Scientist: What is the target, and where does the binder sit on it?

Colleague: It is TATA-box-binding protein from a Candidatus Bathyarchaeota archaeon, possibly a single domain. The site is a face of beta strands and nearby loops, largely nonpolar with some polar and charged side chains. All structures and outcomes here are computed, and none is measured.

Scientist: The target sequence is: MKLLREEGFIIKNLPDIIVQNMVSSADIGGKVDLEAGFDVLDNVMYEPGQFPGLIYRMAEPKVVMLLFASGKFVITGAKNEEQIYEAVEKINEILWEHDLIY

The starting nanobody is: QVQLVESGGGLVQPGGRLRLSCAASGFTDNIIEMQWYRQSPGTERELVAAILLVAGETDYGDSVKGRFTISRDNAKTTVYLEMNSLKPEDTATYYCSAYGSFRFYWGRGTQVTVSS

Predicted complex (target, then binder):
């Protein structure tokens, strides 16, 4: 099933389906320098004693992303699958642009 | 072994109030998000509320906004659903779910019945 979403007229065209929050995960394919990310990125929170990931609040699409040093990350708060793909593309571009992937 | 245990369901009159709890145990990593879903017979399961445990951000289904509140304990292993101004339409089995270790876990559910 395409990224945790029902599809098709018989199942997914039901008028009362409400998708208010979606949780997805992805893998950049490299490690991420979270300390450097905290220094250079906007809208981030990083308190490794509290939580091992960097919390990135993306404005458009409006989602919250949790970036881990392993290169795995979690996306939550998306309204649909398209926002998930858009957010993944944007964060990947941001991380490469700032030389945060190694 | 991972477990989610819901409690606090019951029978209540319209306009009444209930508090649901969901206790998580057996997780080896941080729990990222916890959610409440509900389902009535003959309907699809719908999102009621969600909380991002690390940051405290919340989200709600449109039908419950302003009436229900999700919250967490300080240890971030238990979430609550405060349900106010309950309506017969809120009658459902309420399920707790959690996202952690890159997968979803589900509780067995607790019944809420709003009836005069």
């Amino acid at each position: 099933m395409k990224l945790l979403r029902e599809e098709g007229f018989i199942i997914k065209n039901l008028p009362d389906i409400i998708v208010q929050n979606m949780v997805s995960s992805a893998d950049i394919g490299g490690k991420v320098d979270l300390e450097a990310g905290f220094d250079v990125l906007d809208n981030v929170m990083y308190e490794p004693g509290q939580f091992p990931g960097l919390i990135y609040r993306m404005a458009e699409p409006k989602v919250v992303m949790l970036l881990f040093a392993s290169g795995k990350f979690v996306i939550t708060g998306a309204k649909n699958e398209e926002q998930i793909y858009e957010a993944v593309e944007k964060i990947n571009e941001i991380l490469w642009e700032h030389d945060l992937i190694y | 072994q991972v477990q989610l245990v819901e409690s606090g369901g019951g029978l209540v009159q319209p306009g009444g109030r209930l508090r649901l709890s969901c206790a998580a145990s057996g997780f080896t990593d941080n729990i990222i998000e916890m959610q409440w879903y509900r389902q009535s017979p003959g309907t699809e399961r719908e999102l009621v509320a969600a909380i991002l445990l690390v940051a405290g951000e919340t989200d709600y289904g449109d039908s419950v906004k302003g009436r229900f509140t999700i919250s967490r304990d300080n240890a971030k292993t238990t979430v609550y659903l405060e349900m106010n101004s309950l309506k017969p339409e809120d009658t459902a089995t309420y399920y707790c779910s959690a996202y952690g270790s890159f997968r979803f876990y589900w509780g067995r559910g607790t019944q809420v019945t709003v009836s005069s």

Numbering runs sequentially along each chain, with no antibody scheme. How does Y99L in CDR3 fare?

Colleague: It ranks far worse. The binder's Tyr99 lies against the target's Val23 and Val74, and with leucine the complex cannot be placed reliably. Leucine is also nonpolar, so the ring's reach or flat shape probably matters.

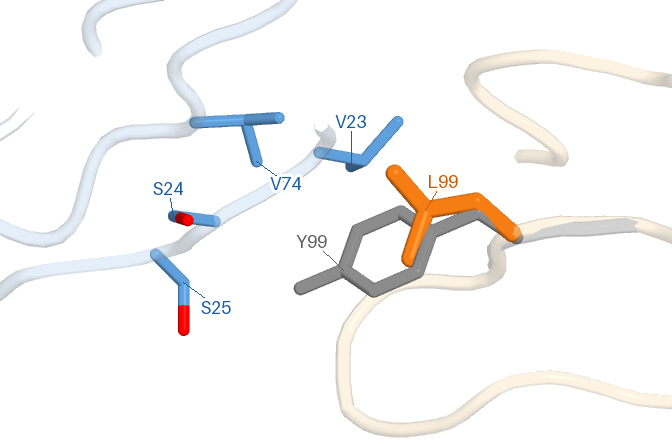
Y99L is overlaid on the earlier pose near target Val23 and Val74, with the old side chain gray, the new one orange and target residues blue. The close-ups each come from a single predicted structure, whose polar contacts are dashed; the text goes by what most predictions agree on, which may be fewer bonds.

Scientist: What about N30K/Y99R, in CDR1 and CDR3?

Colleague: This ranks far worse than the parent sequence, and its placement is uncertain. The binder's Asn30 normally touches the target's Phe51. Both mutations bring positive charge to nonpolar surfaces, which may be costly, though their effects cannot be separated.

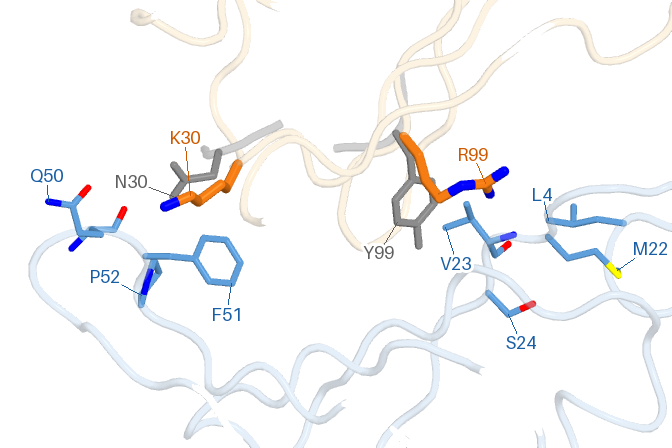
N30K/Y99R is overlaid on the earlier pose near target Val23, Phe51 and Pro52.

Scientist: And E33Q/E57D, in CDR1 and CDR2?

Colleague: That candidate ranks better and becomes the parent sequence. The binder's Glu33 hydrogen-bonds to the target's Asn21 and Thr76, while Gln33 keeps only the Thr76 bond. The shorter Asp57 preserves the salt bridge to the target's Arg57, and the pose shifts. A neutral amide may be easier to bury than a carboxylate, but either mutation could be responsible.

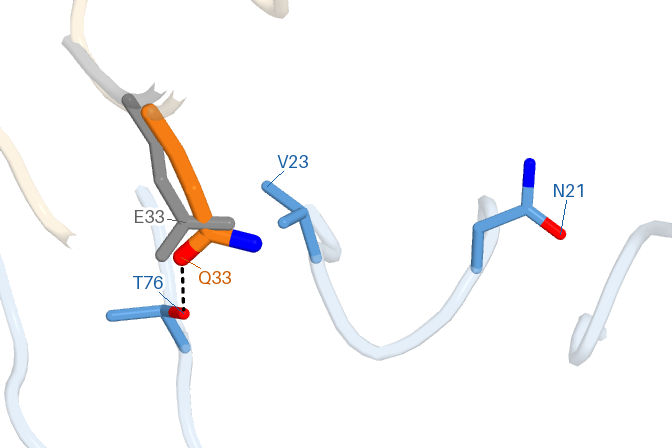
E33Q is shown with target Asn21, Val23 and Thr76.

Scientist: How does I32T/L52I do, in the same loops?

Colleague: It ranks far worse, with no dependable placement. In the parent sequence, Ile32 meets the target's Phe51 and Leu66, and Leu52 meets its Val64 and Thr76. Threonine is smaller and more polar, while isoleucine branches nearer the backbone than leucine. Either could spoil the fit.

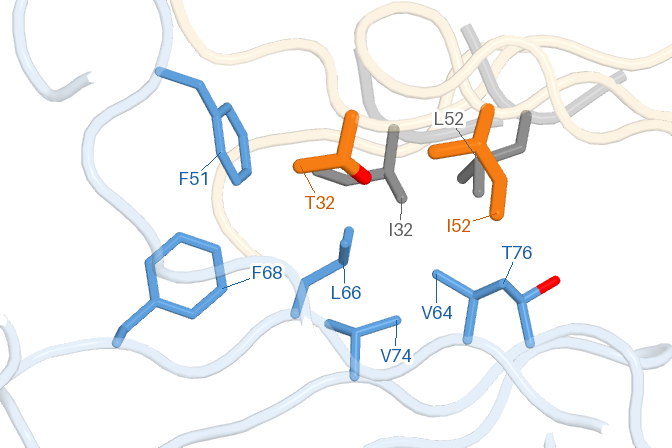
I32T/L52I is shown with target Phe51, Val64, Leu66 and Thr76.

Scientist: What happens with L52Y in CDR2 and F104W in CDR3?

Colleague: L52Y/F104W ranks far worse. Tyr52 leaves the target's Val64, lies against Asn21, Thr76 and Gly77, and hydrogen-bonds to Asn21. Trp104 keeps the target's Val23 and trades Gln20 for Gly8. As the pose shifts, the binder's Ala55 backbone gains a hydrogen bond to the target's Arg57, but Gln33 loses its bond to Thr76. The added bulk may displace useful contacts.

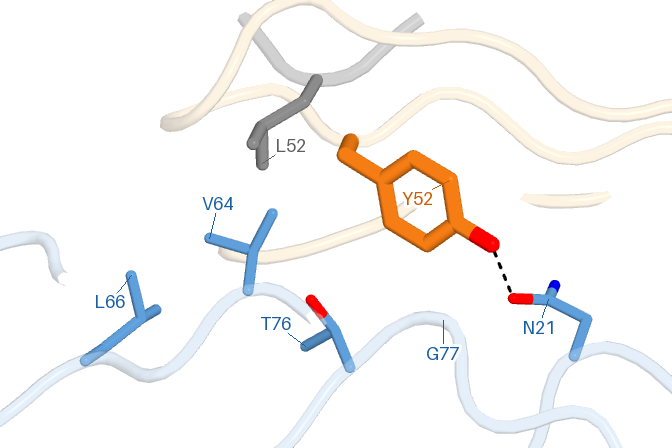
L52Y is shown with target Asn21, Val64, Thr76 and Gly77.

Scientist: And A55V alone, in CDR2?

Colleague: It ranks better, so Val55 joins the parent sequence. Alanine only grazes the target's Arg57, whereas valine reaches the target's Ile55. The extra methyl groups plausibly cover nonpolar surface that alanine is too short to reach.

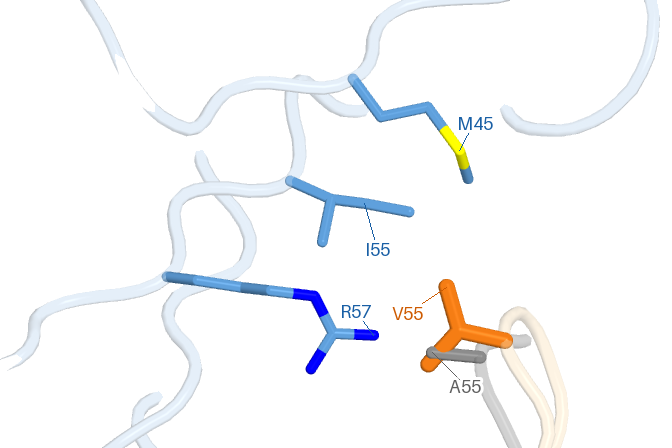
A55V is shown with target Met45, Ile55 and Arg57.

Scientist: What of I32Q/D59E/F102D, one in each CDR?

Colleague: The candidate ranks far worse and has no trustworthy pose. In the parent sequence, Asp59 pairs with the target's Lys79, and Phe102 rests against its Ser25, Phe68, Lys72 and Val74. Glutamate keeps the charge, so making the nonpolar Ile32 and Phe102 polar seems the likelier problem, though no mutation is isolated.

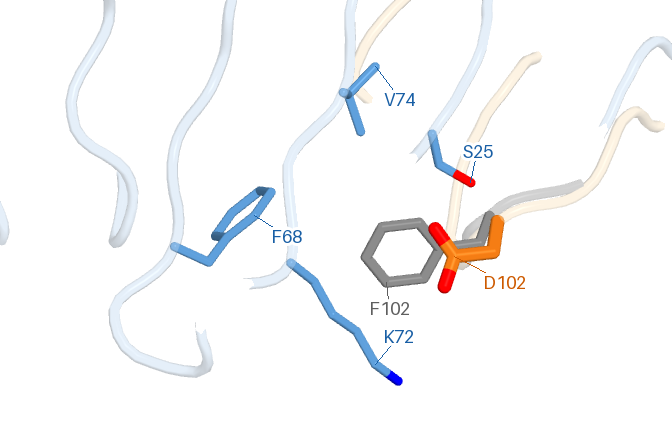
F102D is overlaid on the earlier pose near target Ser25, Phe68, Lys72 and Val74.

Scientist: How about Q33E/V55I/S101D, again across the CDRs?

Colleague: It ranks worse. Glu33 regains the hydrogen bond to the target's Asn21, and the binder's Ile55 reaches the target's Met45 and Val64 as well as its Ile55. Neither serine nor aspartate at binder position 101 makes a lasting contact. The contacts don't explain the drop, although the added negative charge might.

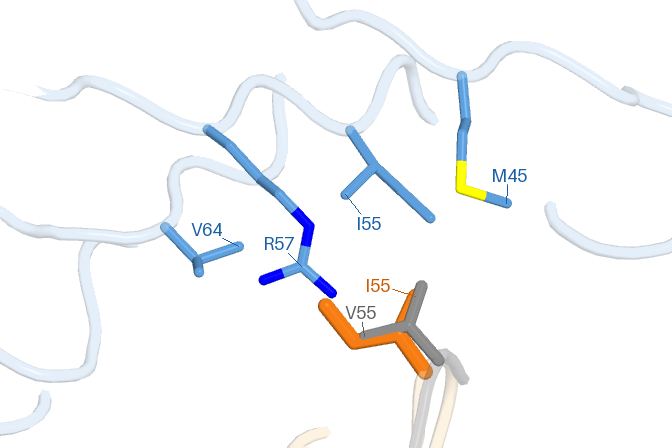
V55I is shown with target Met45, Ile55, Arg57 and Val64.

Scientist: And N30V/Q33E/V54F, in CDR1 and CDR2?

Colleague: That ranks far worse. Val30 keeps the target's Phe51 and adds Pro52, Glu33 again bonds to Asn21 and Thr76, and Phe54 adds the target's Gln50 to valine's contacts with Phe51 and Ile55. Touching more residues is no guarantee of a good fit. Crowding by the ring or burial of the glutamate could be the cost.

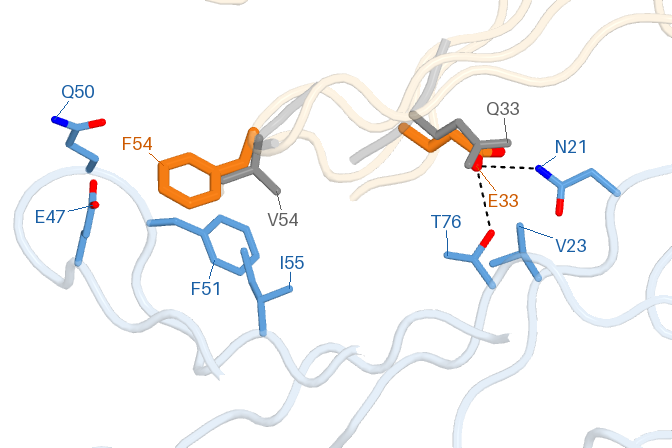
Q33E and V54F are shown with target Asn21, Gln50, Phe51, Ile55 and Thr76.

Scientist: Where does I32W/L52Q/F102V land?

Colleague: It ranks far worse, and the prediction cannot settle on a pose. Tryptophan may crowd the target's Phe51 and Leu66, glutamine brings polarity beside its Val64, and valine may fall short of its Phe68. Any of these could contribute.

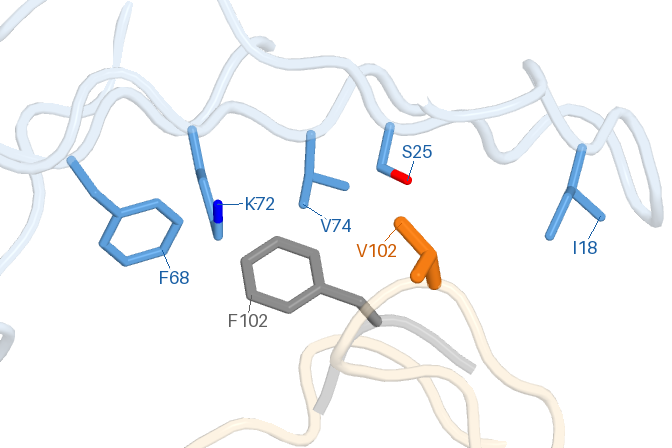
F102V is shown with target Ser25, Phe68, Lys72 and Val74.

Scientist: What does L52A/F104W do?

Colleague: It ranks about the same, so the parent sequence stays. Ala52 loses leucine's contacts, while Trp104 remains against the target's Val23. In a shifted pose, the binder's Gln33 gives up its Thr76 bond and touches Val23, Val54 reaches the target's Leu66, and Tyr99 hydrogen-bonds to its Ser25. These gains may offset the losses. Since L52Y/F104W also carries Trp104, tyrosine looks like the main liability there.

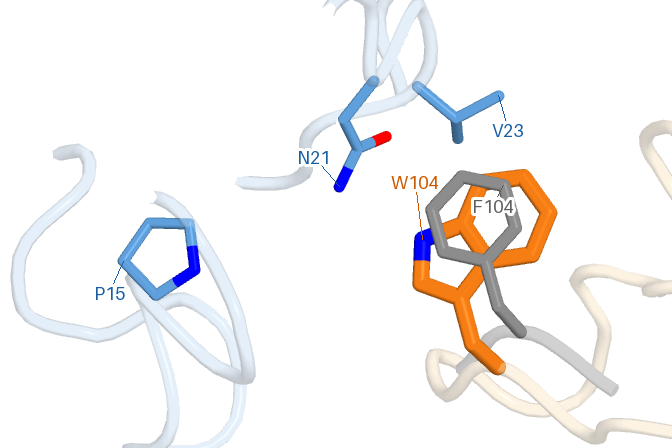
F104W is shown with target Pro15, Asn21 and Val23.

Scientist: And Y99H/F102V, both in CDR3?

Colleague: The pair ranks far worse, with the binder's position left uncertain. Both original rings touch the target's Val74. Histidine is smaller and more polar than tyrosine, and valine has no ring, so this strand surface probably loses much of its cover.

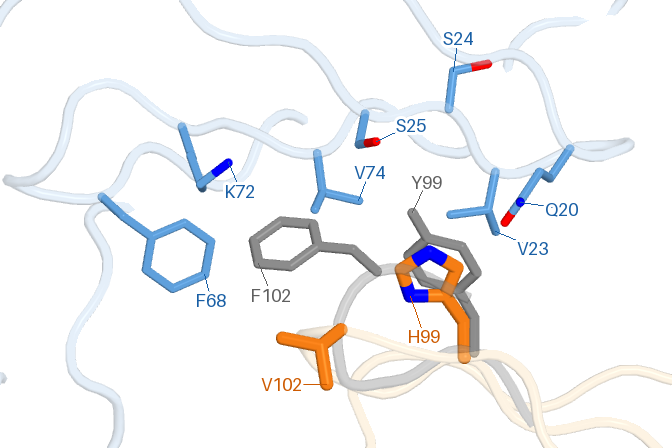
Y99H/F102V is shown with target Val23, Ser25, Phe68 and Val74.

Scientist: How does D59Q in CDR2 compare?

Colleague: It ranks level with the parent sequence and is not kept. The salt bridge to the target's Lys79 gives way to contact with its Asn21, and the binder's Val55 loses touch with the target's Ile55. That salt bridge appears dispensable, perhaps because water competes for both charges.

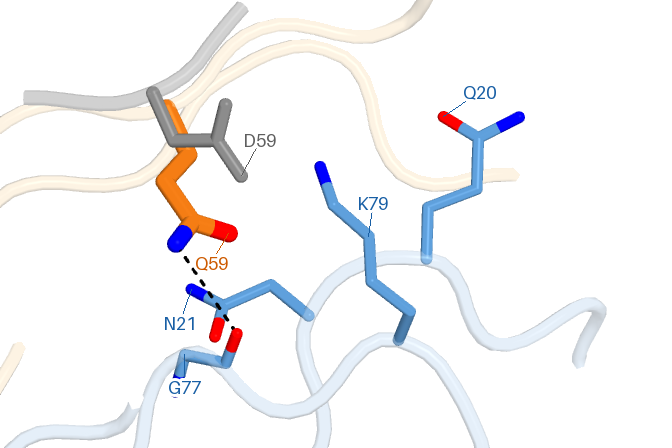
D59Q is shown with target Gln20, Asn21, Gly77 and Lys79.

Scientist: What about N30F/I32N/D57E, in CDR1 and CDR2?

Colleague: It ranks far worse and yields no reliable complex. Glutamate at binder position 57 pairs with the target's Arg57 in the starting design, so suspicion falls more on the others. Phe30 adds bulk beside the target's Phe51, and Asn32 puts an amide where isoleucine meets Phe51 and Leu66.

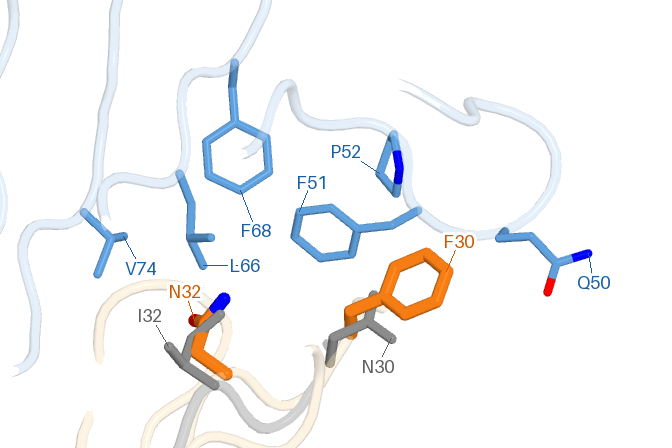
N30F and I32N are shown with target Phe51, Pro52 and Leu66.

Scientist: And D57Y/F102W, in CDR2 and CDR3?

Colleague: This one ranks far worse. Tyr57 touches the target's Arg57 but cannot form aspartate's salt bridge. Trp102 keeps phenylalanine's partners, and the binder's Val55 gains the target's Met45. The lost charge pair is the most visible cost, although the candidate doesn't isolate it.

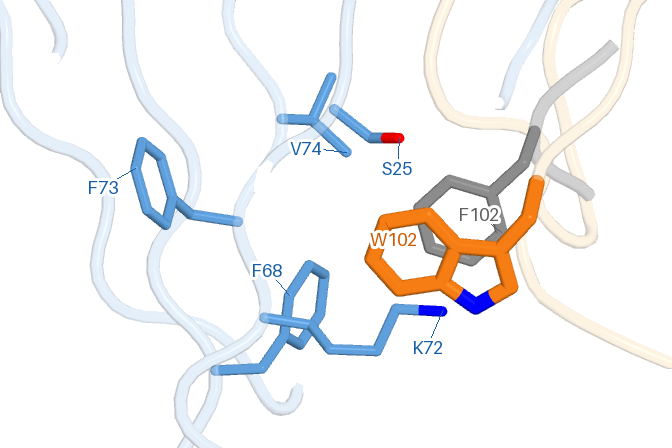
F102W is shown with target Ser25, Phe68, Lys72 and Val74.

Scientist: What does F102L do by itself?

Colleague: It ranks far worse. Leucine merely brushes the target's Ser25 and loses Phe68, Lys72 and Val74. Being nonpolar is apparently not enough at this CDR3 position, where a broad ring can span the patch.

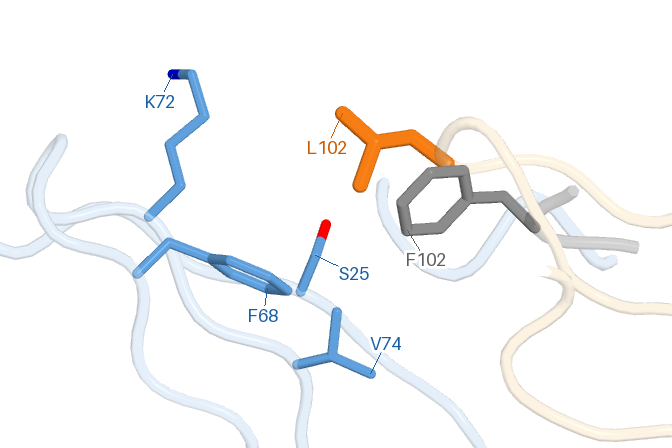
F102L is shown with target Ser25, Phe68, Lys72 and Val74.

Scientist: How about V55I/F102W/F104W?

Colleague: It ranks better and becomes the parent sequence. The pose shifts, and the binder's Ile55 meets the target's Met45, Ile55 and Val64. Trp102 holds the patch around the target's Phe68, while Trp104 adds its Phe9 to Val23. Wider nonpolar coverage is a plausible reason, though the credit belongs to the set. The result also suggests that Tyr57 is the trouble in D57Y/F102W.

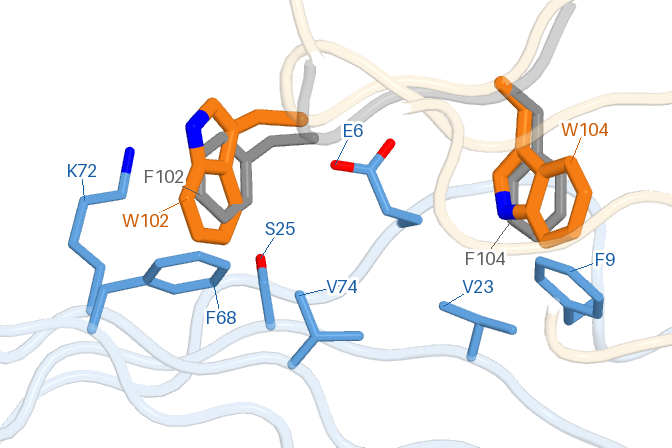
F102W and F104W are shown with the old binder overlaid on the new pose, near target Phe9, Val23, Phe68 and Val74.

Scientist: And W102L/W104D, in CDR3?

Colleague: It ranks far worse, with no credible placement. Leucine again replaces the ring facing the target's Phe68 and Val74, and aspartate brings charge to its nonpolar Phe9 and Val23. Leu102 might account for the drop alone, so the cost of Asp104 is unclear.

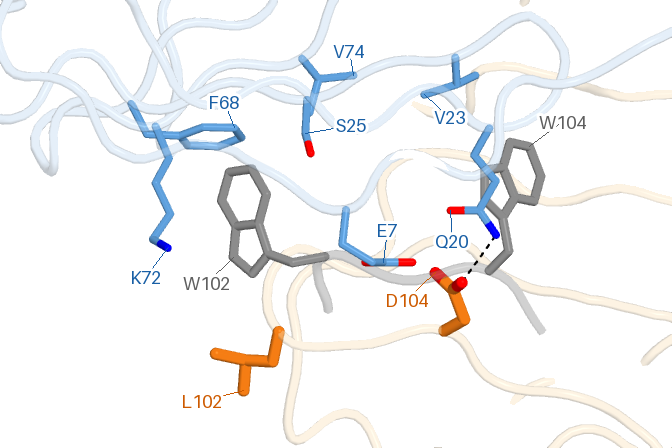
W102L/W104D is shown with target Val23, Ser25, Phe68 and Val74.

Scientist: Which design comes out best overall?

Colleague: The one carrying E33Q/A55I/E57D/F102W/F104W. It ranks far better than the start, and its interface is predicted with confidence. Here Gln33 hydrogen-bonds to both Asn21 and Thr76 of the target, Asp59 touches the target's Asn21, and framework Arg45 touches its Ile11.

Its sequence is: QVQLVESGGGLVQPGGRLRLSCAASGFTDNIIQMQWYRQSPGTERELVAAILLVIGDTDYGDSVKGRFTISRDNAKTTVYLEMNSLKPEDTATYYCSAYGSWRWYWGRGTQVTVSS

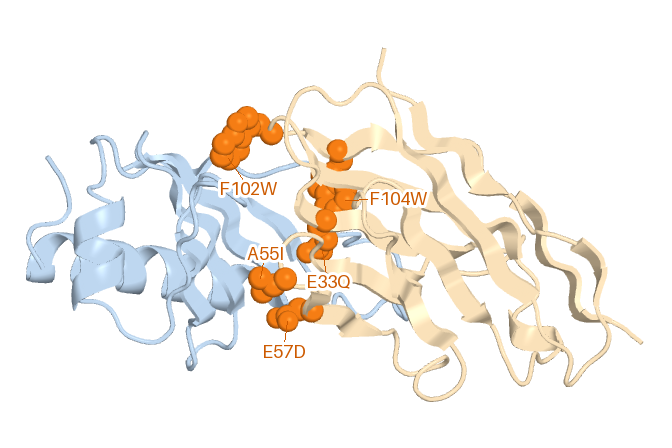
The final complex is shown with the target pale blue, the binder pale orange and side chains that differ from the start as orange spheres.

Scientist: So what does this target want from a binder?

Colleague: The predictions favor aromatic CDR3 side chains over the strands: Tyr99 against the target's Val23 and Val74, and phenylalanine or tryptophan at 102 against its Ser25, Phe68, Lys72 and Val74. Leucine alone at either position ranks far worse. Tryptophan at 104 can extend the cover to the target's Phe9.

In CDR1 and CDR2, they favor aliphatic side chains at binder positions 32, 52, 54 and 55, facing the target's Phe51, Ile55, Val64 and Leu66. Valine improves on alanine at 55, and isoleucine appears there in the best design. They also lean toward glutamine at 33 near the target's Thr76 and an acid at 57 opposite its Arg57, while position 59 can do without its charge.

The predictions argue against shrinking the rings at 99 and 102 or putting tyrosine at 52. On evidence from combined mutations only, they also discourage polar residues at 32, charges on the nonpolar patches and loss of the salt bridge to the target's Arg57.